# Designing a minibinder against a Corynebacterium TetR/AcrR family regulator

The target is a TetR/AcrR family transcriptional regulator from Corynebacterium.

Target sequence: MTDLTDSTPISSSTEVNASGGRRRSDETRGCILDHARVAFNQRPYSEVSLKEIAADAGVSAPLIIKYFGTKENLYEAQLDFSAVAERIAGMDFNSLGTSLVRVVMESPEDSPNSLIRKLADAGGNRHIVSTLGQVFRAQVVSPVLQRVSSEADELTRAGHGEEVSDAEMRAEAAISMLIGVEMMRRLITQDYFNQADVDTFVDYYGSLVQKVLDGRVGEV

Starting binder: SDRDRERDRELEELAMEVLEGIEAAMELDSPEDRREARENILRHVRRKDEAREARGGRGALRSELARRLRDWLADNPDAEPRSRAFARELIREL

Nothing here has been tested at the bench: all structures and all effects on binding are computed predictions.

## Helix 2 of the binder

The first mutant changes binder histidine 44 to phenylalanine and arginine 52 to leucine: a probable improvement. His44 hydrogen-bonds to target Thr70 and rests against Thr70, Glu72 and Asn73. Phe44 loses the bond but keeps these neighbours, and its larger, nonpolar ring may cover them better. Position 52 has no lasting target contact with either side chain. Elsewhere, binder Glu10 gains a salt bridge to target Arg126, while binder Arg55 comes near that same positive charge. Neither mutation can be credited alone, and both pass into the new parent.

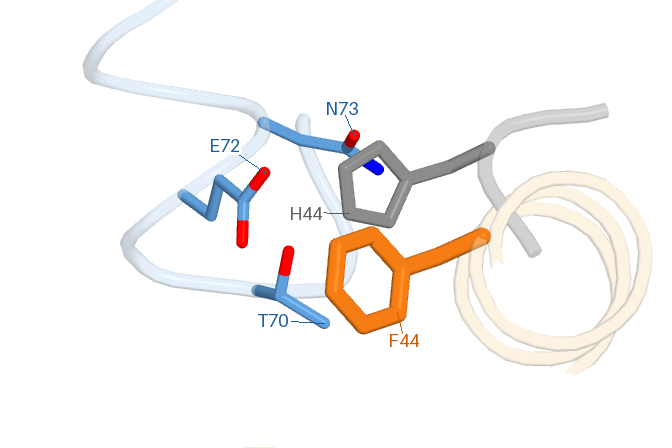
Histidine 44 to phenylalanine beside target Thr70, Glu72 and Asn73, with the old side chain gray, the new one orange and target residues blue. Only one of the repeated predictions is pictured each time, with dashes for its possible hydrogen bonds; the text counts only contacts that most of the models share.

Between the parent and the arginine 35 to valine mutant, neither is predicted to be the better binder. Neither side chain holds a steady contact with the target. The neighbouring binder Glu36 loses its salt bridge to target Lys66, apparently at little cost. The parent stays.

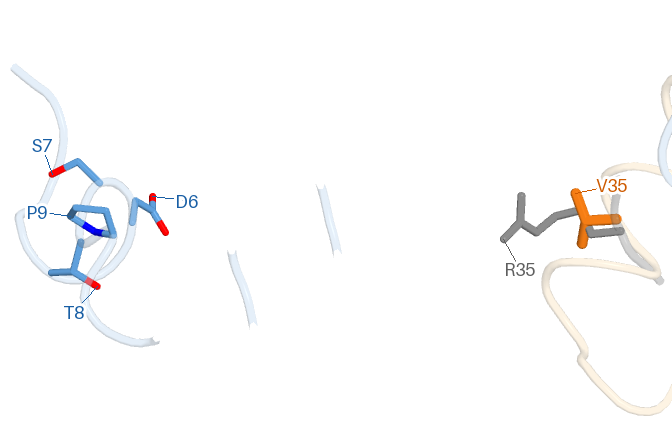
Arginine 35 to valine, with target Asp6, Ser7, Thr8 and Pro9.

Phenylalanine 44 to arginine yields a binder predicted to grip far less firmly than the parent. The ring lies on target Thr70, Glu72 and Asn73, whereas the mutant has no reliable bound position. Arginine might seem a natural partner for Glu72, but this patch appears to prefer a ring, whether histidine or phenylalanine, to a flexible charged chain. Phe44 is kept.

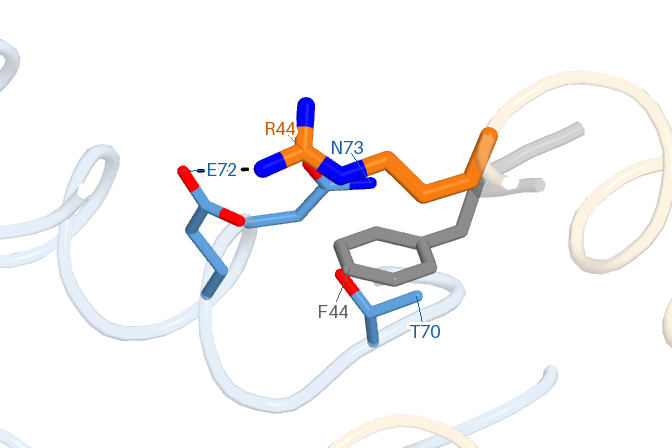
Phenylalanine 44 to arginine, with target Thr70, Glu72 and Asn73.

## The middle of helix 1

Next comes glutamate 17 to arginine, probably much looser than the parent. Glu17 hydrogen-bonds to target Tyr45 and touches Lys71, although it sits near the like-charged Glu72. With arginine the binder shifts, and the new side chain only grazes target Glu72, Asn125 and His127. The bond to Tyr45 seems to be worth more than relief from the repulsion, and Glu17 remains.

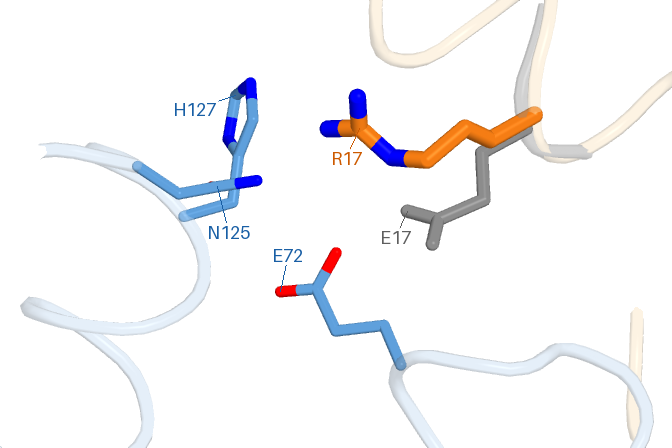
Glutamate 17 to arginine near target Glu72, Asn125 and His127, with the old binder overlaid on the new pose.

For this binder, valine 18 to glycine is predicted to help binding. Both residues merely brush target Thr70, and the differences lie elsewhere. Binder Glu17 now meets target His127 and is no longer close to Glu72, binder Ala24 reaches target Ile65, and binder Asn40 gains a backbone hydrogen bond with target Asn73. Glycine usually destabilizes a helix, but removing the side chain may let this one settle better against the target. This mutant becomes the parent.

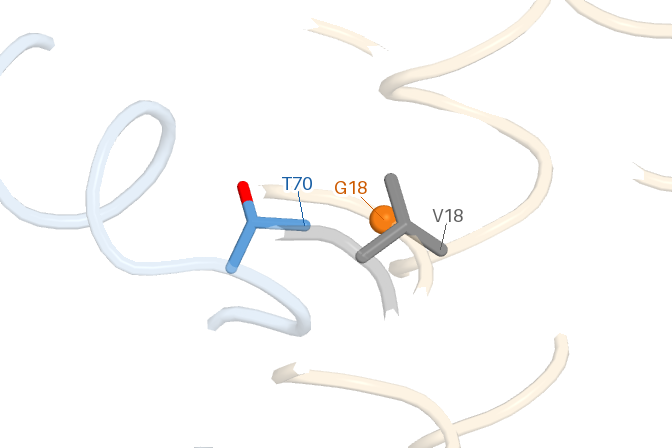
Valine 18 to glycine, with target Thr70.

## The loop and its flanking helices

Leucine 28 to isoleucine, together with alanine 51 to leucine, is a probable impairment, and a large one. In the binder's loop, Leu28 lies against target Pro62 and Lys66, while Ile28 reaches only Pro62. On helix 2, Leu51 makes fuller contact with target Gln134 than alanine does. Binder Glu17 also loses target His127, and binder Glu27 loses Pro62. Either the altered branching at 28 or the added bulk at 51 could disturb the fit. Neither is kept.

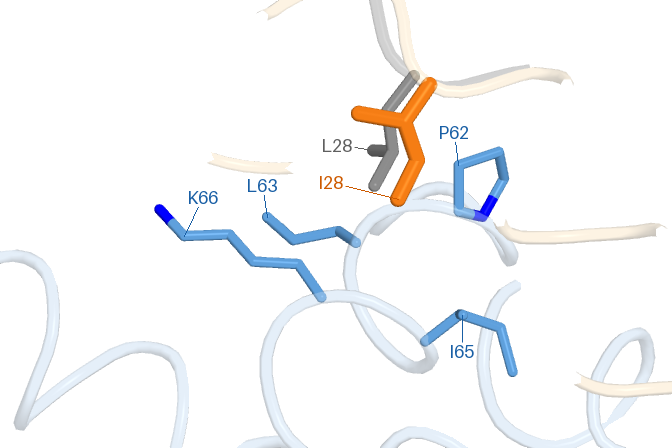
Leucine 28 to isoleucine, with target Pro62, Leu63, Ile65 and Lys66.

Of the parent and a mutant combining leucine 28 to phenylalanine with valine 45 to tyrosine, the better predicted binder is the parent, by a wide margin. The mutant cannot be placed on the target with confidence. A rigid ring may not fit where Leu28 meets target Pro62 and Lys66. Val45 has no regular target contact, but a tyrosine there could upset the binder's own fold, so the cause remains open.

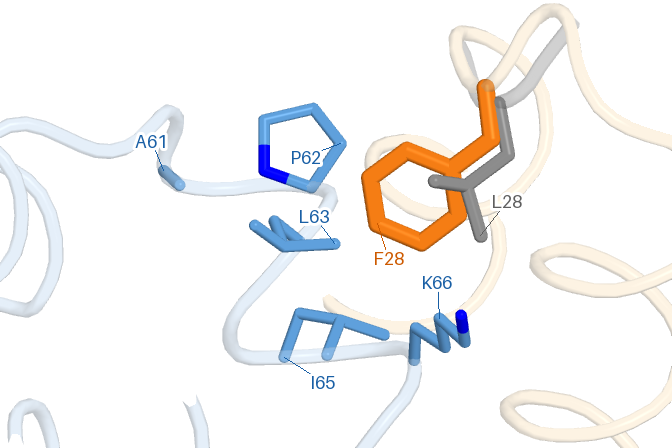
Leucine 28 to phenylalanine, overlaid on the parent's pose, with target Pro62, Ile65 and Lys66.

Glutamate 50 to arginine gives a binder expected to hold about as firmly as the parent. This helix 2 position does not engage the target with either residue, which probably explains why reversing its charge matters so little. The parent is unchanged.

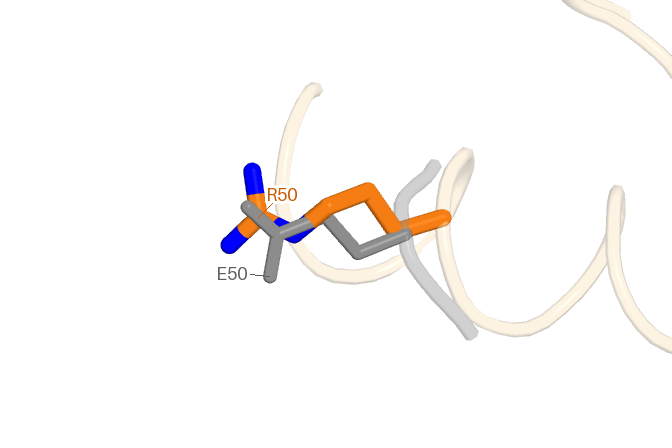
Glutamate 50 to arginine, with no target residue close enough to be drawn.

The mutant with glutamate 10 to tyrosine and lysine 48 to proline is probably far looser than the parent. Glu10 on helix 1 leans on target Arg126. Lys48 on helix 2 forms a salt bridge with target Glu72 and a hydrogen bond with Thr131. The mutant gives up both charges and has no dependable binding mode. Proline may also distort helix 2, since it lacks the backbone NH that a helix needs. The two effects cannot be separated, and both mutations are dropped.

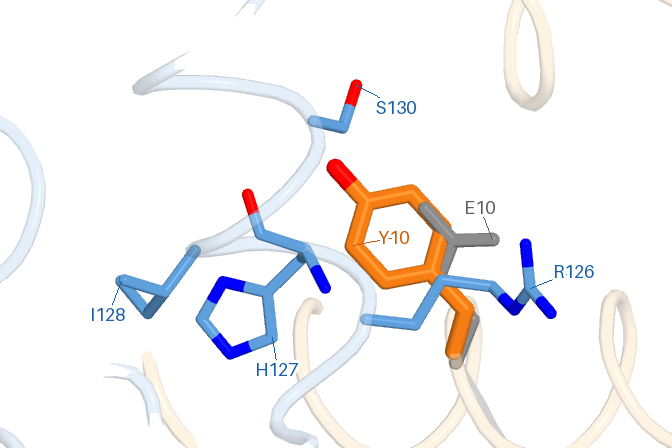
Glutamate 10 to tyrosine, overlaid on the parent's pose, with target Arg126, His127, Ile128 and Ser130.

Leucine 28 to glutamate is predicted to hinder binding severely. The leucine's contacts with target Pro62 and Lys66 give way to an uncertain placement of the whole binder. Glutamate could in principle pair with Lys66, but a proline ring and the stem of a lysine are hydrocarbon, and presumably suit a nonpolar partner. Leu28 stays.

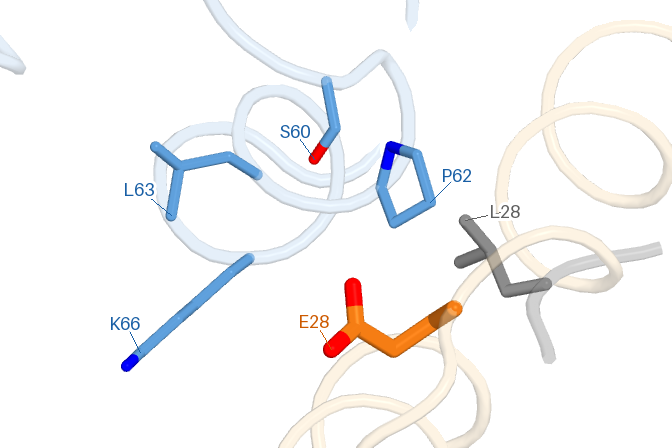
Leucine 28 to glutamate, with target Ser60, Pro62, Leu63 and Lys66.

Glycine 21 to alanine, paired with isoleucine 91 to leucine, is a probable major impairment. Gly21 on helix 1 just skims target Ile65 and Gly69, whereas Ala21 presses against Ile65 and Thr70. Binder Asn40 loses its backbone hydrogen bond with target Asn73. Position 91, on helix 4, stays clear of the target. Even a methyl group at 21 may prop the surfaces apart, although an effect of Leu91 on the fold cannot be excluded. The parent is retained.

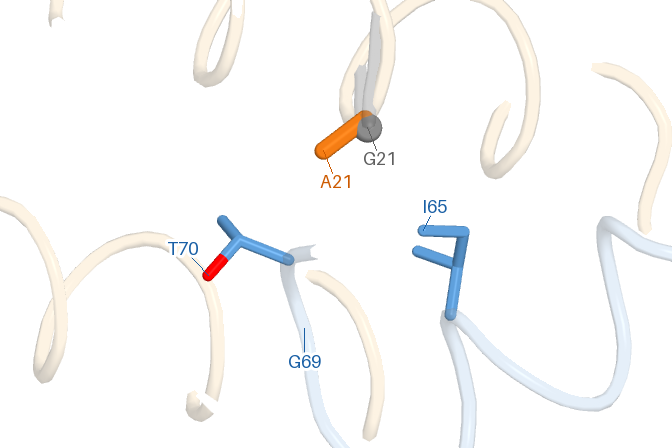
Glycine 21 to alanine beside target Ile65, Gly69 and Thr70, with the old binder overlaid on the new pose.

Between the parent and the leucine 28 to tyrosine mutant, the predictions strongly favor the parent. Tyrosine replaces the side chain resting on target Pro62 and Lys66, and no convincing complex emerges. Every replacement at 28 so far fares badly, though only glutamate and tyrosine appear alone. The site seems to want leucine's shape as well as its nonpolar character.

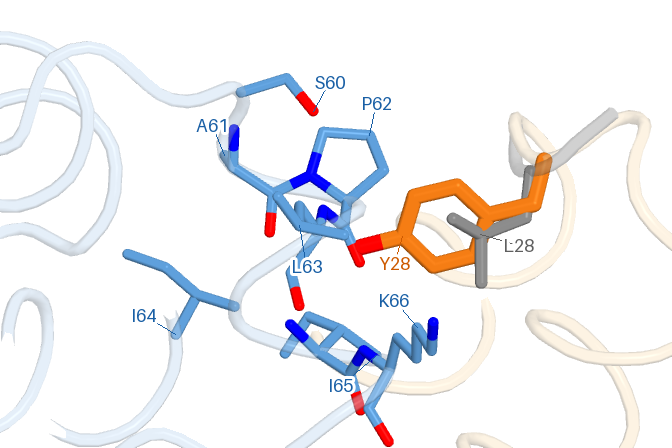
Leucine 28 to tyrosine, overlaid on the parent's pose, with target Pro62, Ile65 and Lys66.

## The target-facing side of helix 1

Glutamate 17 to aspartate yields a binder predicted to grip less firmly than the parent. Glu17 hydrogen-bonds to target Tyr45 and the backbone of Glu72, and lies against Tyr45 and His127. Asp17 makes only glancing contact with these residues and Thr70. It keeps the charge but is one carbon shorter, so reach seems to matter too. Glutamate is kept.

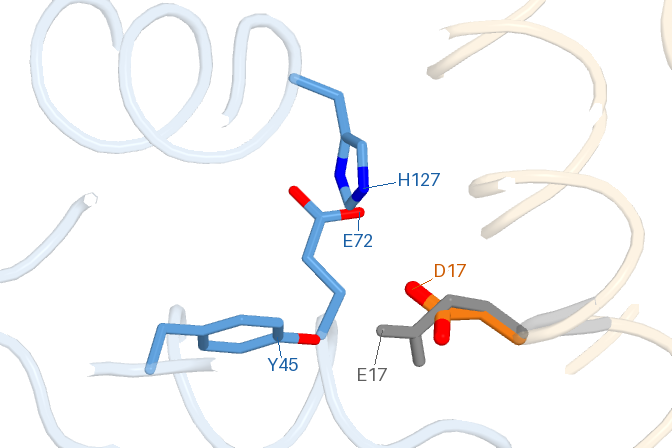
Glutamate 17 to aspartate near target Tyr45, Glu72 and His127, with the old binder overlaid on the new pose.

Leucine 14 to phenylalanine is probably much looser than the parent. Both side chains touch target His127, but their neighbours rearrange. Binder Glu10 loses target Arg126. Binder Glu17 gives up its bond to target Tyr45 and its contact with His127, moving toward Thr70, the backbone of Lys71 and the like-charged Glu72. The larger ring plausibly nudges helix 1 out of place, and the parent stands.

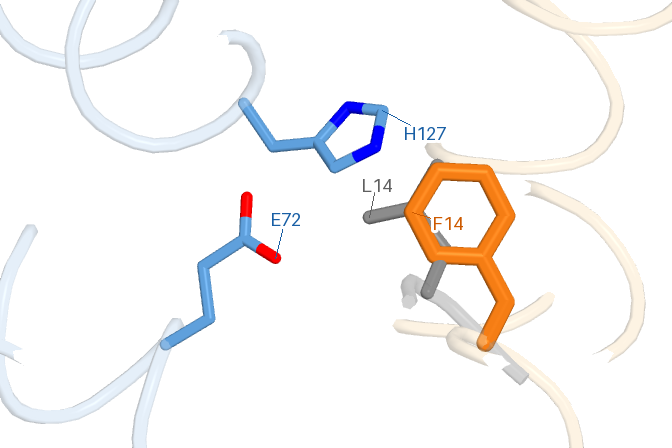
Leucine 14 to phenylalanine, with target Glu72 and His127.

Alanine 24 to leucine is predicted to help binding. Ala24 touches only target Ile65, while Leu24 spans Ala61, Pro62 and Ile65. The longer side chain likely fills spare room and shields this hydrophobic patch from water. The mutation is carried forward.

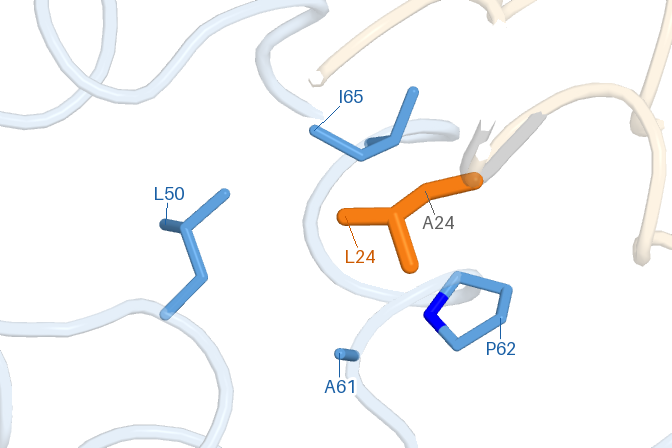
Alanine 24 to leucine beside target Leu50, Ala61, Pro62 and Ile65, with the old binder overlaid on the new pose.

## The interface as a whole

The best design carries Gly18, Leu24, Phe44 and Leu52. It is predicted to bind far better than the starting binder, with a confidently modelled interface.

Final binder: SDRDRERDRELEELAMEGLEGIELAMELDSPEDRREARENILRFVRRKDEALEARGGRGALRSELARRLRDWLADNPDAEPRSRAFARELIREL

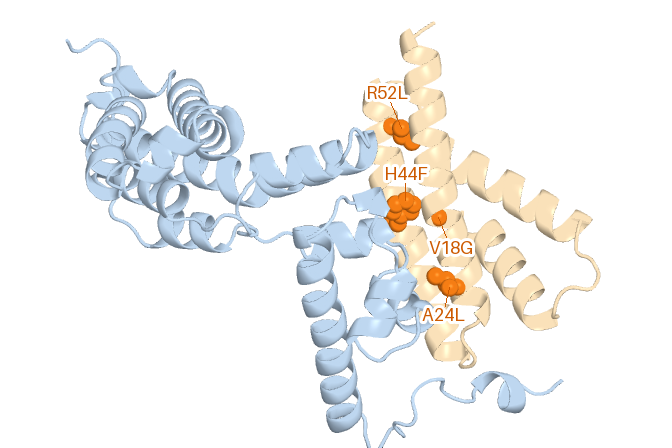
The final complex, with the target pale blue, the binder pale orange and the side chains that differ from the start as orange spheres.

The predictions favor nonpolar cover around target Pro62, supplied by binder Leu24 and Leu28, and a ring at binder position 44 over target Thr70, Glu72 and Asn73. On helix 1 they favor glycine at 18, possibly also at 21, and leucine at 14 against target His127. Binder position 17 does best with glutamate, which is long enough to hydrogen-bond to target Tyr45.

Salt bridges complete the modelled interface, though none is tested in isolation. Binder Glu6 and Glu10 pair with target Arg126, binder Asp33 with target Lys66, binder Arg47 with target Glu72 and Glu76, and binder Lys48 with Glu72.

Binder positions 35 and 50 appear tolerant. The predictions argue against arginine at 17 or 44, aspartate at 17, glutamate at 28, and bulky aromatic rings at 14 or 28.